The target is a pimeloyl-ACP methyl ester carboxylesterase from Catenuloplanes, possibly a single domain of it, with this sequence: MSRLPVWFEARGAGPVIIFPCRTRKEHADLAERLADRFRVVRYLPRHVTGIDAPEGDAEDWVTWEEQEDGPAFWGGKPIEDFPVELEVADLHRVADEAGAARFVLAGYSGTAALAAFLAPLTPRAAGLLAGGFPILGSKEYWMGSAEGARLAYLTAGLRALADNAFATALMYRAWHDRDDRPALTALPGPKIVWYGANDGEPGCLLHESRPGIRLARRLRETRAELEACGVTVLELPGLDHLSVQAAPDTVAARLRVLLAGRTW

The starting design is a nanobody of 116 residues: EVQLVESGGGLVQAGGSLGLSCSASGLTSKILFTGWYRQAPGKQREFVARIFSKGGTNYADTVKGRFTISRDNAKNTVYLQMNSLKPEDTAVYYCSSVTKSMKQYWGQGTLVTVSS

Modelled complex:
Amino acid sequence: MSRLPVWFEARGAGPVIIFPCRTRKEHADLAERLADRFRVVRYLPRHVTGIDAPEGDAEDWVTWEEQEDGPAFWGGKPIEDFPVELEVADLHRVADEAGAARFVLAGYSGTAALAAFLAPLTPRAAGLLAGGFPILGSKEYWMGSAEGARLAYLTAGLRALADNAFATALMYRAWHDRDDRPALTALPGPKIVWYGANDGEPGCLLHESRPGIRLARRLRETRAELEACGVTVLELPGLDHLSVQAAPDTVAARLRVLLAGRTW
Amino acid sequence: EVQLVESGGGLVQAGGSLGLSCSASGLTSKILFTGWYRQAPGKQREFVARIFSKGGTNYADTVKGRFTISRDNAKNTVYLQMNSLKPEDTAVYYCSSVTKSMKQYWGQGTLVTVSS
Repeated sequence: MSRLPVWFEARGAGPVIIFPCRTRKEHADLAERLADRFRVVRYLPRHVTGIDAPEGDAEDWVTWEEQEDGPAFWGGKPIEDFPVELEVADLHRVADEAGAARFVLAGYSGTAALAAFLAPLTPRAAGLLAGGFPILGSKEYWMGSAEGARLAYLTAGLRALADNAFATALMYRAWHDRDDRPALTALPGPKIVWYGANDGEPGCLLHESRPGIRLARRLRETRAELEACGVTVLELPGLDHLSVQAAPDTVAARLRVLLAGRTW
Repeated sequence: EVQLVESGGGLVQAGGSLGLSCSASGLTSKILFTGWYRQAPGKQREFVARIFSKGGTNYADTVKGRFTISRDNAKNTVYLQMNSLKPEDTAVYYCSSVTKSMKQYWGQGTLVTVSS
């Protein structure tokens, strides 16, 4: 089995936290703020290609043509299924390079969804840090949202973003049968969800672009179920979807308290 | 399609031991992992232990050192050996498998009662 190029970056020392990223810059600010106590790893999963294409360098790409396990996915050939086994193998490769027998998966928004999808699929996942995503919500909604985004990006001529939206839809298709409550319970270590109190509410950009999304409402409605699965749920006052992402100091402060003294 | 059947539940005194079995039939070659979960009256179903087809295992903190999960591939059977049982272990125990296509299957459950 040949190796696939997988971009990753590690900062700090200590228990390992791994962020799947959509760009080489995503989560860098939060990672920097956690690096005094944790070894924070950020990597580009194989299905995430060209998300920065409108504003990113070509070197940020990891193309599907470079994969040895099957046909090229983005080089003009359709993909039929999300490559779950390959995605888990890449995650294990990144963890090995970081020196981690066990790791906590982390993300925000779409990368929180990917982290939540992957964490129960490996015995090496010690926990989950997932912001701005309603884990117990309908996967069919998110699959449809990703398909709609794909069409919008194609219409706008933004092929790399369209390809990422399609891979995202395939991830939700692969996920849709799973009962996430037992899956979350199977994770042995820290499980933390956070969101802005105004996330997806009227007047914020996310709501205006996707009416009815209401992420904060969906997370409040499922809070008791999440807590029953051992998840700590943090509502951040006065913030919405984008302002939470722009507030790494606030997020890091809350995570440092909840993770104090923890090892994995 | 995967079918799961648990066996081995029953009544046991605190400090005792009990072995549970989960037999799988159907498309068992597709299984990624099999696990045990439990549900006490009035509580949510919670994870106990799981074993991956490639041999990795996870345990809930509350059972580490007392419970052991194992597999007999020839029999398509996963076992949960439960030692040093406590009244808090009283629950219906469910076997569950997740396949490589991300489908999840459940057994019917078997009751374990631990008396003081």

How it sits is uncertain, since the model finds no reliable placement for it on the target. All structures and binding effects here are computed predictions, and none is an experimental finding. Residues are numbered sequentially along each chain, without an antibody numbering scheme. Each candidate is built on and compared with the baseline, the best design so far.

What does Lys100Arg do in the binder's CDR3, where the lysine has no established contacts?

Result: It is expected to enhance affinity and enters the baseline. The nanobody now has a defined pose, with Arg100 lying against target Glu85 in a salt bridge. Both side chains are positive, so arginine's longer reach and broad guanidinium group probably make the difference.

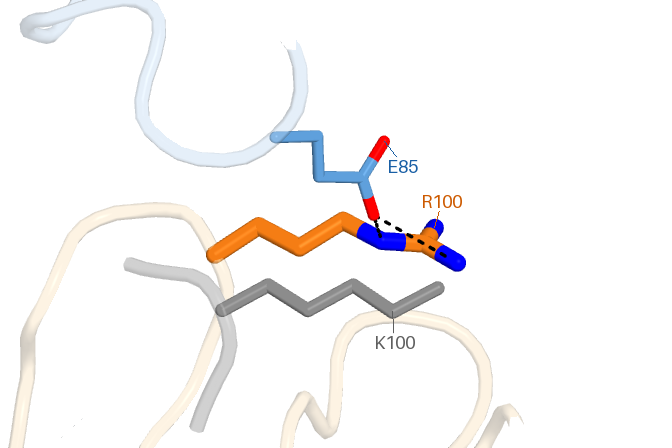
Lys100Arg beside target Glu85, with the old side chain gray, the new one orange and the target's residues blue. In every panel, a dashed line is a polar contact in that particular model; the text goes by what most predictions agree on, which may be fewer bonds.

Binder Phe52, in CDR2, rests on target Leu121, Thr122 and Pro123. What follows from Phe52Tyr?

Result: A large predicted loss, with no dependable pose. The added hydroxyl may lack room or a polar partner on this mostly nonpolar patch.

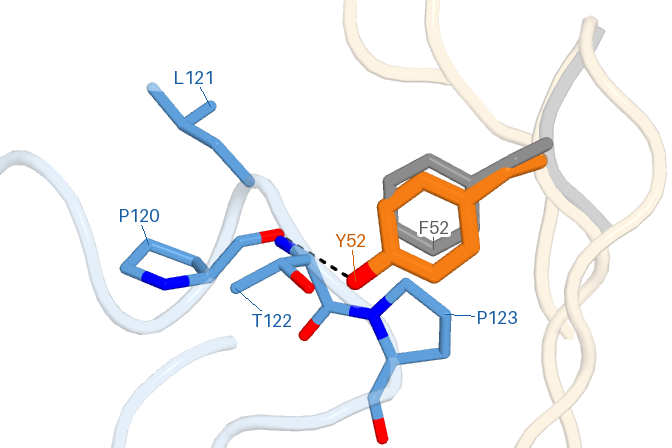
Phe52Tyr with target Pro120, Leu121, Thr122 and Pro123.

How does Asn58Asp fare in CDR2, where the asparagine leans on target Pro123 and hydrogen-bonds to its backbone?

Result: The substitution is expected to reduce affinity sharply, and the placement becomes uncertain. Proline's backbone offers only a carbonyl acceptor, so trading an amide donor for a carboxylate probably breaks the bond.

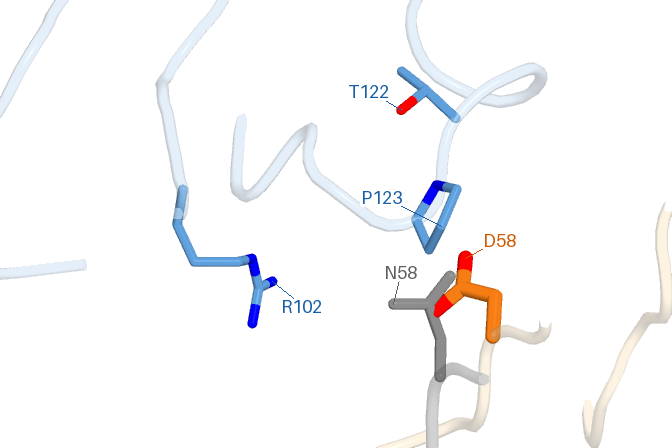
Asn58Asp with target Arg102, Thr122 and Pro123.

What about Phe52Gln + Asn58Trp + Ser101Thr? The first two positions contact target Leu121 to Pro123, while CDR3's Ser101 only grazes target Ala174.

Result: The predicted loss is large, and no convincing pose remains. Two CDR2 contacts change at once, a plausible cause, but no single substitution can be blamed.

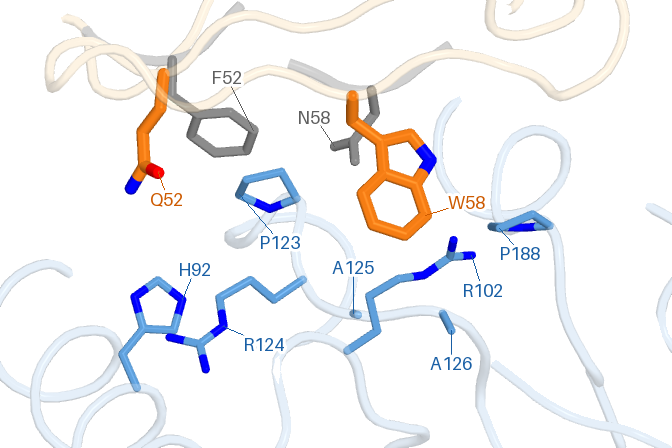
Asn58Trp and Phe52Gln amid target residues including Arg102, Pro123, Arg124 and Ala125.

Binder Val98, in CDR3, makes no lasting contact with the target. What does Val98Met bring?

Result: A large predicted gain, which is carried forward. Met98 lies against target Arg178, probably because its longer, flexible chain reaches the arginine's nonpolar stem. Elsewhere, binder Tyr37 gains a hydrogen bond to the backbone of target Pro182, and binder Arg50 meets target Ala186. Binder Phe47 and Gln104 lose their hydrogen bonds to target Thr185 and Asp179, respectively.

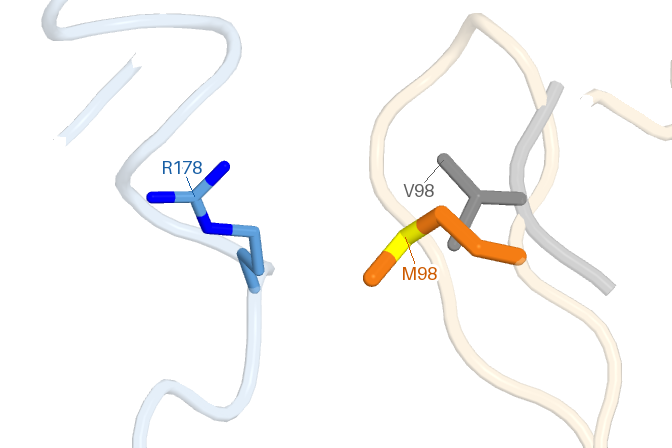
Val98Met beside target Arg178.

What happens with Phe52Leu, replacing the ring that covers target Leu121 to Pro123?

Result: Affinity is expected to fall steeply, and the model cannot settle on a pose. Hydrophobicity alone seems insufficient, and the flat ring's shape likely matters.

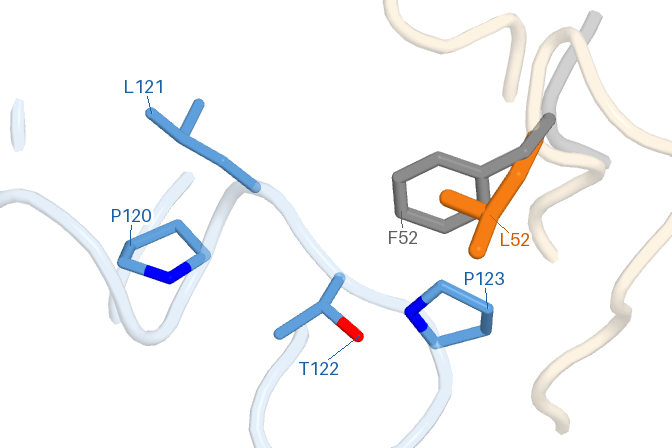
Phe52Leu laid onto the earlier design's pose, with target Pro120 to Pro123.

Binder Thr57 in CDR2 brushes target Arg102 and Pro123, and binder Arg100 pairs with target Glu85. In CDR3, Met102 nestles among target Val84, Phe117, Leu121, Ala174 and Arg178. How does Thr57Trp + Arg100His + Met102Glu compare?

Result: This candidate shows a large predicted loss and has no trustworthy placement. Giving up the salt bridge or putting a charge in a largely hydrophobic patch could each contribute, as could the bulky tryptophan.

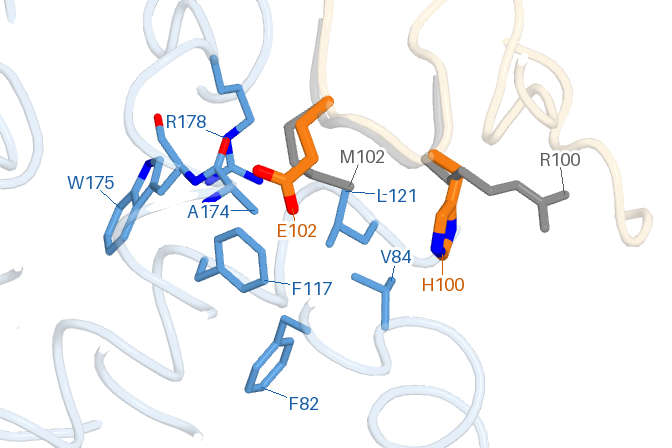
Met102Glu and Arg100His laid onto the earlier design's pose, with target residues including Val84, Phe117, Leu121 and Arg178.

What is the effect of Arg100Pro, at the binder's salt bridge to target Glu85?

Result: It is expected to reduce affinity, though a pose survives. Pro100 still touches Glu85 but cannot pair with its charge, the likely cost. Binder Phe47 regains its backbone hydrogen bond, while the Tyr37 bond and the Arg50 contact with target Ala186 disappear.

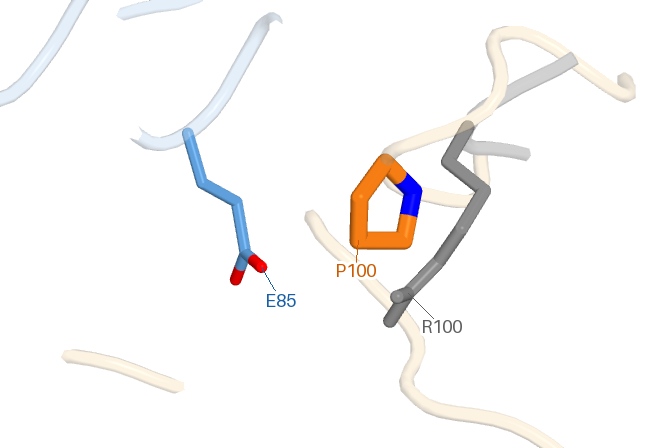
Arg100Pro beside target Glu85.

With Met98 now in the baseline and Phe52 still on target Leu121 to Pro123, how does Phe52Tyr do?

Result: Again there is a large predicted loss and no reliable pose. The CDR3 change apparently does not make the hydroxyl any easier to accommodate.

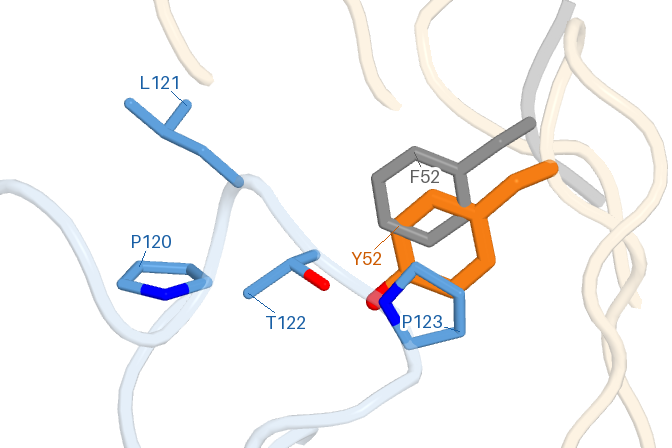
Phe52Tyr in the Met98 design, with target Pro120 to Pro123.

Binder Gly55, in CDR2, just skims target Pro123. What comes of Gly55Ile?

Result: The predicted loss is large. Ile55 makes the same marginal contact, so the contacts do not explain it. The loop may need a backbone shape that glycine adopts more easily.

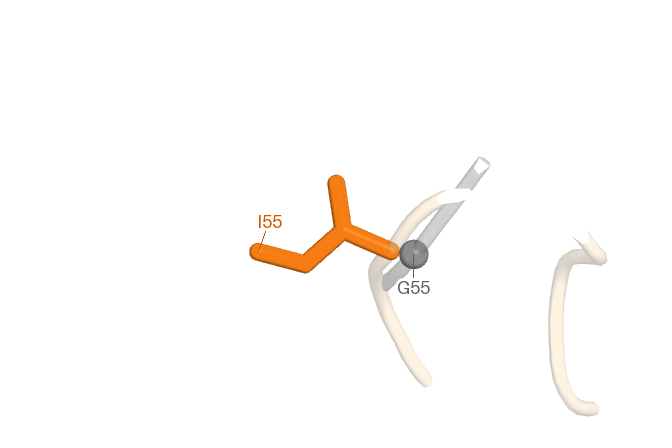
Gly55Ile, with no target residue close enough to be drawn.

Its neighbor Gly56 also only brushes target Pro123. What comes of Gly56Ile?

Result: This candidate is expected to enhance affinity and becomes the baseline. Ile56 sits against Pro123, plausibly adding hydrophobic contact with the ring. Binder Leu32 now reaches target Leu121, and binder Phe47 and Gln104 recover their hydrogen bonds. The Tyr37 bond goes, as do the contacts of binder Arg50 with target Ala186 and binder Met102 with target Phe117.

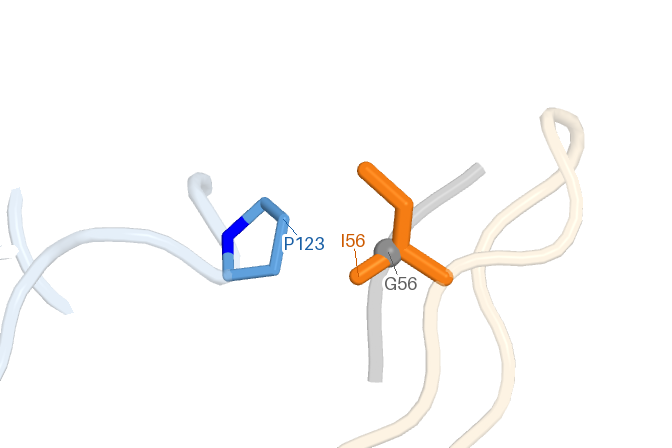
Gly56Ile beside target Pro123.

How does Met98Trp play out, where the methionine lies along target Arg178?

Result: It is expected to reduce affinity greatly, and the pose is no longer well defined. Valine may be too short for this site and the rigid indole too bulky, with methionine fitting between them.

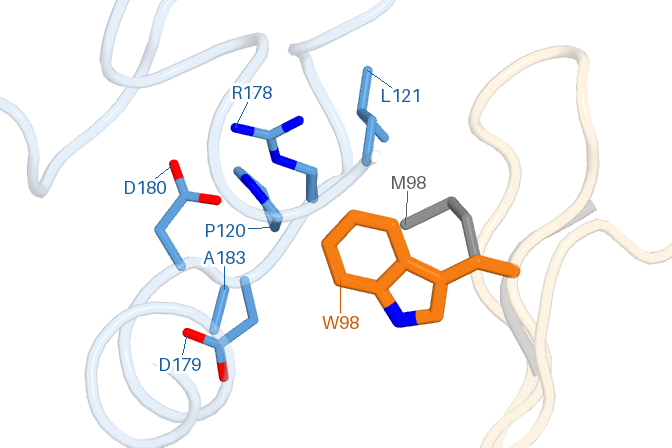
Met98Trp with target residues including Leu121, Arg178 and Asp179.

What does Asn58Lys do at the binder's hydrogen bond to target Pro123?

Result: A large predicted loss follows, without a credible pose. Lysine can donate hydrogen bonds, but its length and charge probably suit this spot poorly.

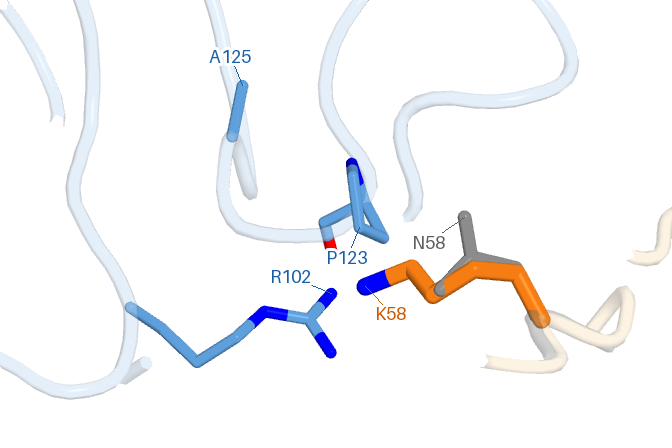
Asn58Lys laid onto the earlier design's pose, with target Arg102, Pro123 and Ala125.

Binder Lys30 in CDR1, Lys54 in CDR2 and Ser101 in CDR3 have no consistent target contacts in the baseline. What about Lys30Gly + Lys54Glu + Ser101Lys?

Result: Together they give a predicted gain, and all three are kept. Glu54 grazes target Pro123, while the other two still make no lasting contact. The contacts offer little explanation, and no one substitution can take the credit.

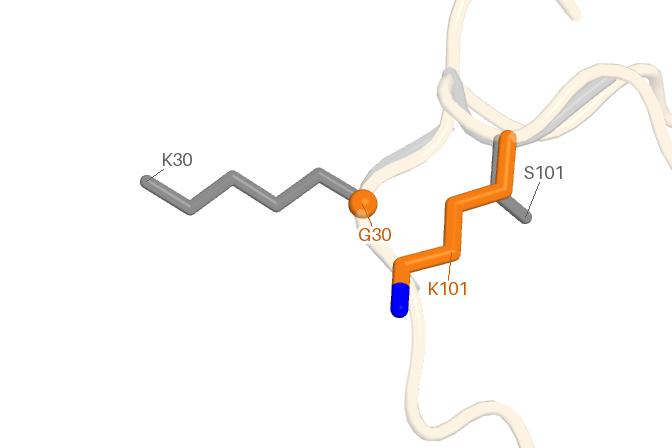
Ser101Lys and Lys30Gly, with no target residue near enough to be drawn.

And Asn58Ile, where the asparagine both touches and hydrogen-bonds to target Pro123?

Result: Affinity is expected to drop markedly, with no secure placement. Isoleucine's side chain cannot form the hydrogen bond. Taken with the other replacements, this suggests the site needs a small, neutral donor.

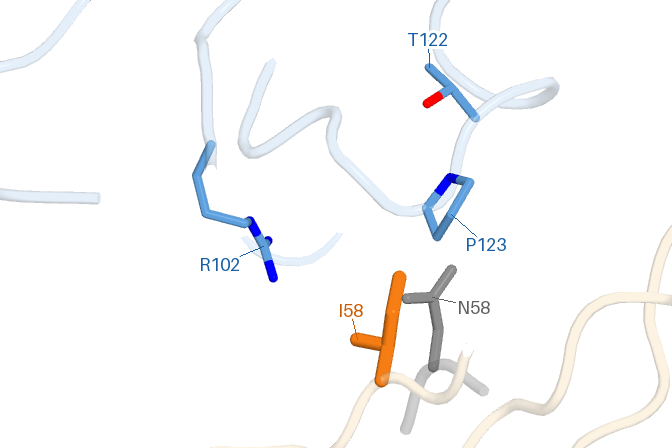
Asn58Ile with target Arg102, Thr122 and Pro123.

The best design overall carries Lys30Gly + Lys54Glu + Gly56Ile + Val98Met + Lys100Arg + Ser101Lys. It shows a large predicted gain over the start, with a confidently modelled interface.

Its sequence is: EVQLVESGGGLVQAGGSLGLSCSASGLTSGILFTGWYRQAPGKQREFVARIFSEGITNYADTVKGRFTISRDNAKNTVYLQMNSLKPEDTAVYYCSSMTRKMKQYWGQGTLVTVSS

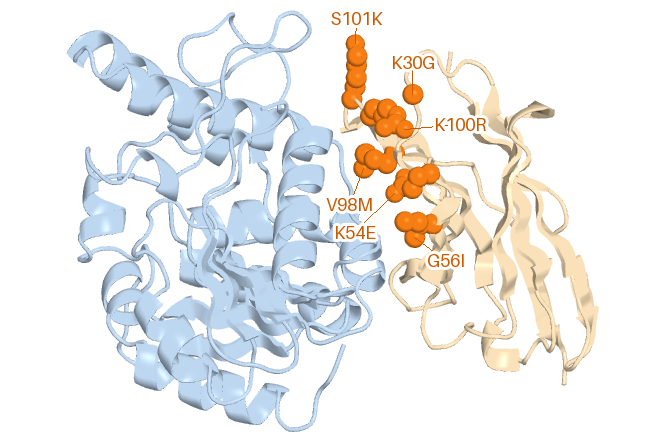
The whole final complex, target pale blue and binder pale orange, with side chains that differ from the start as orange spheres.

What does this target want from a binder? Around target Pro120 to Pro123, the predictions favor a plain aromatic ring at binder position 52, a hydrophobic isoleucine at 56 and asparagine's amide at 58. Binder Leu32 and Phe33 also cover target Leu121, and binder Arg50 hydrogen-bonds to the backbone of target Pro120 and Thr122.

In CDR3, they favor arginine at 100 for target Glu85 and flexible methionine at 98 for target Arg178. Binder Met102 covers target Val84, Phe117, Leu121 and Ala174, binder Lys103 forms a salt bridge with target Asp177, and binder Gln104 bonds to the backbone of target Asp179. Framework residues 37, 44 to 47 and 106 extend the interface across target Pro182, Thr185, Ala186 and Ala228. None of these supporting positions is varied alone.

The predictions argue against replacing binder Phe52 or Asn58, even with close relatives, and against isoleucine at 55, tryptophan at 98 or giving up the positive charge at 100.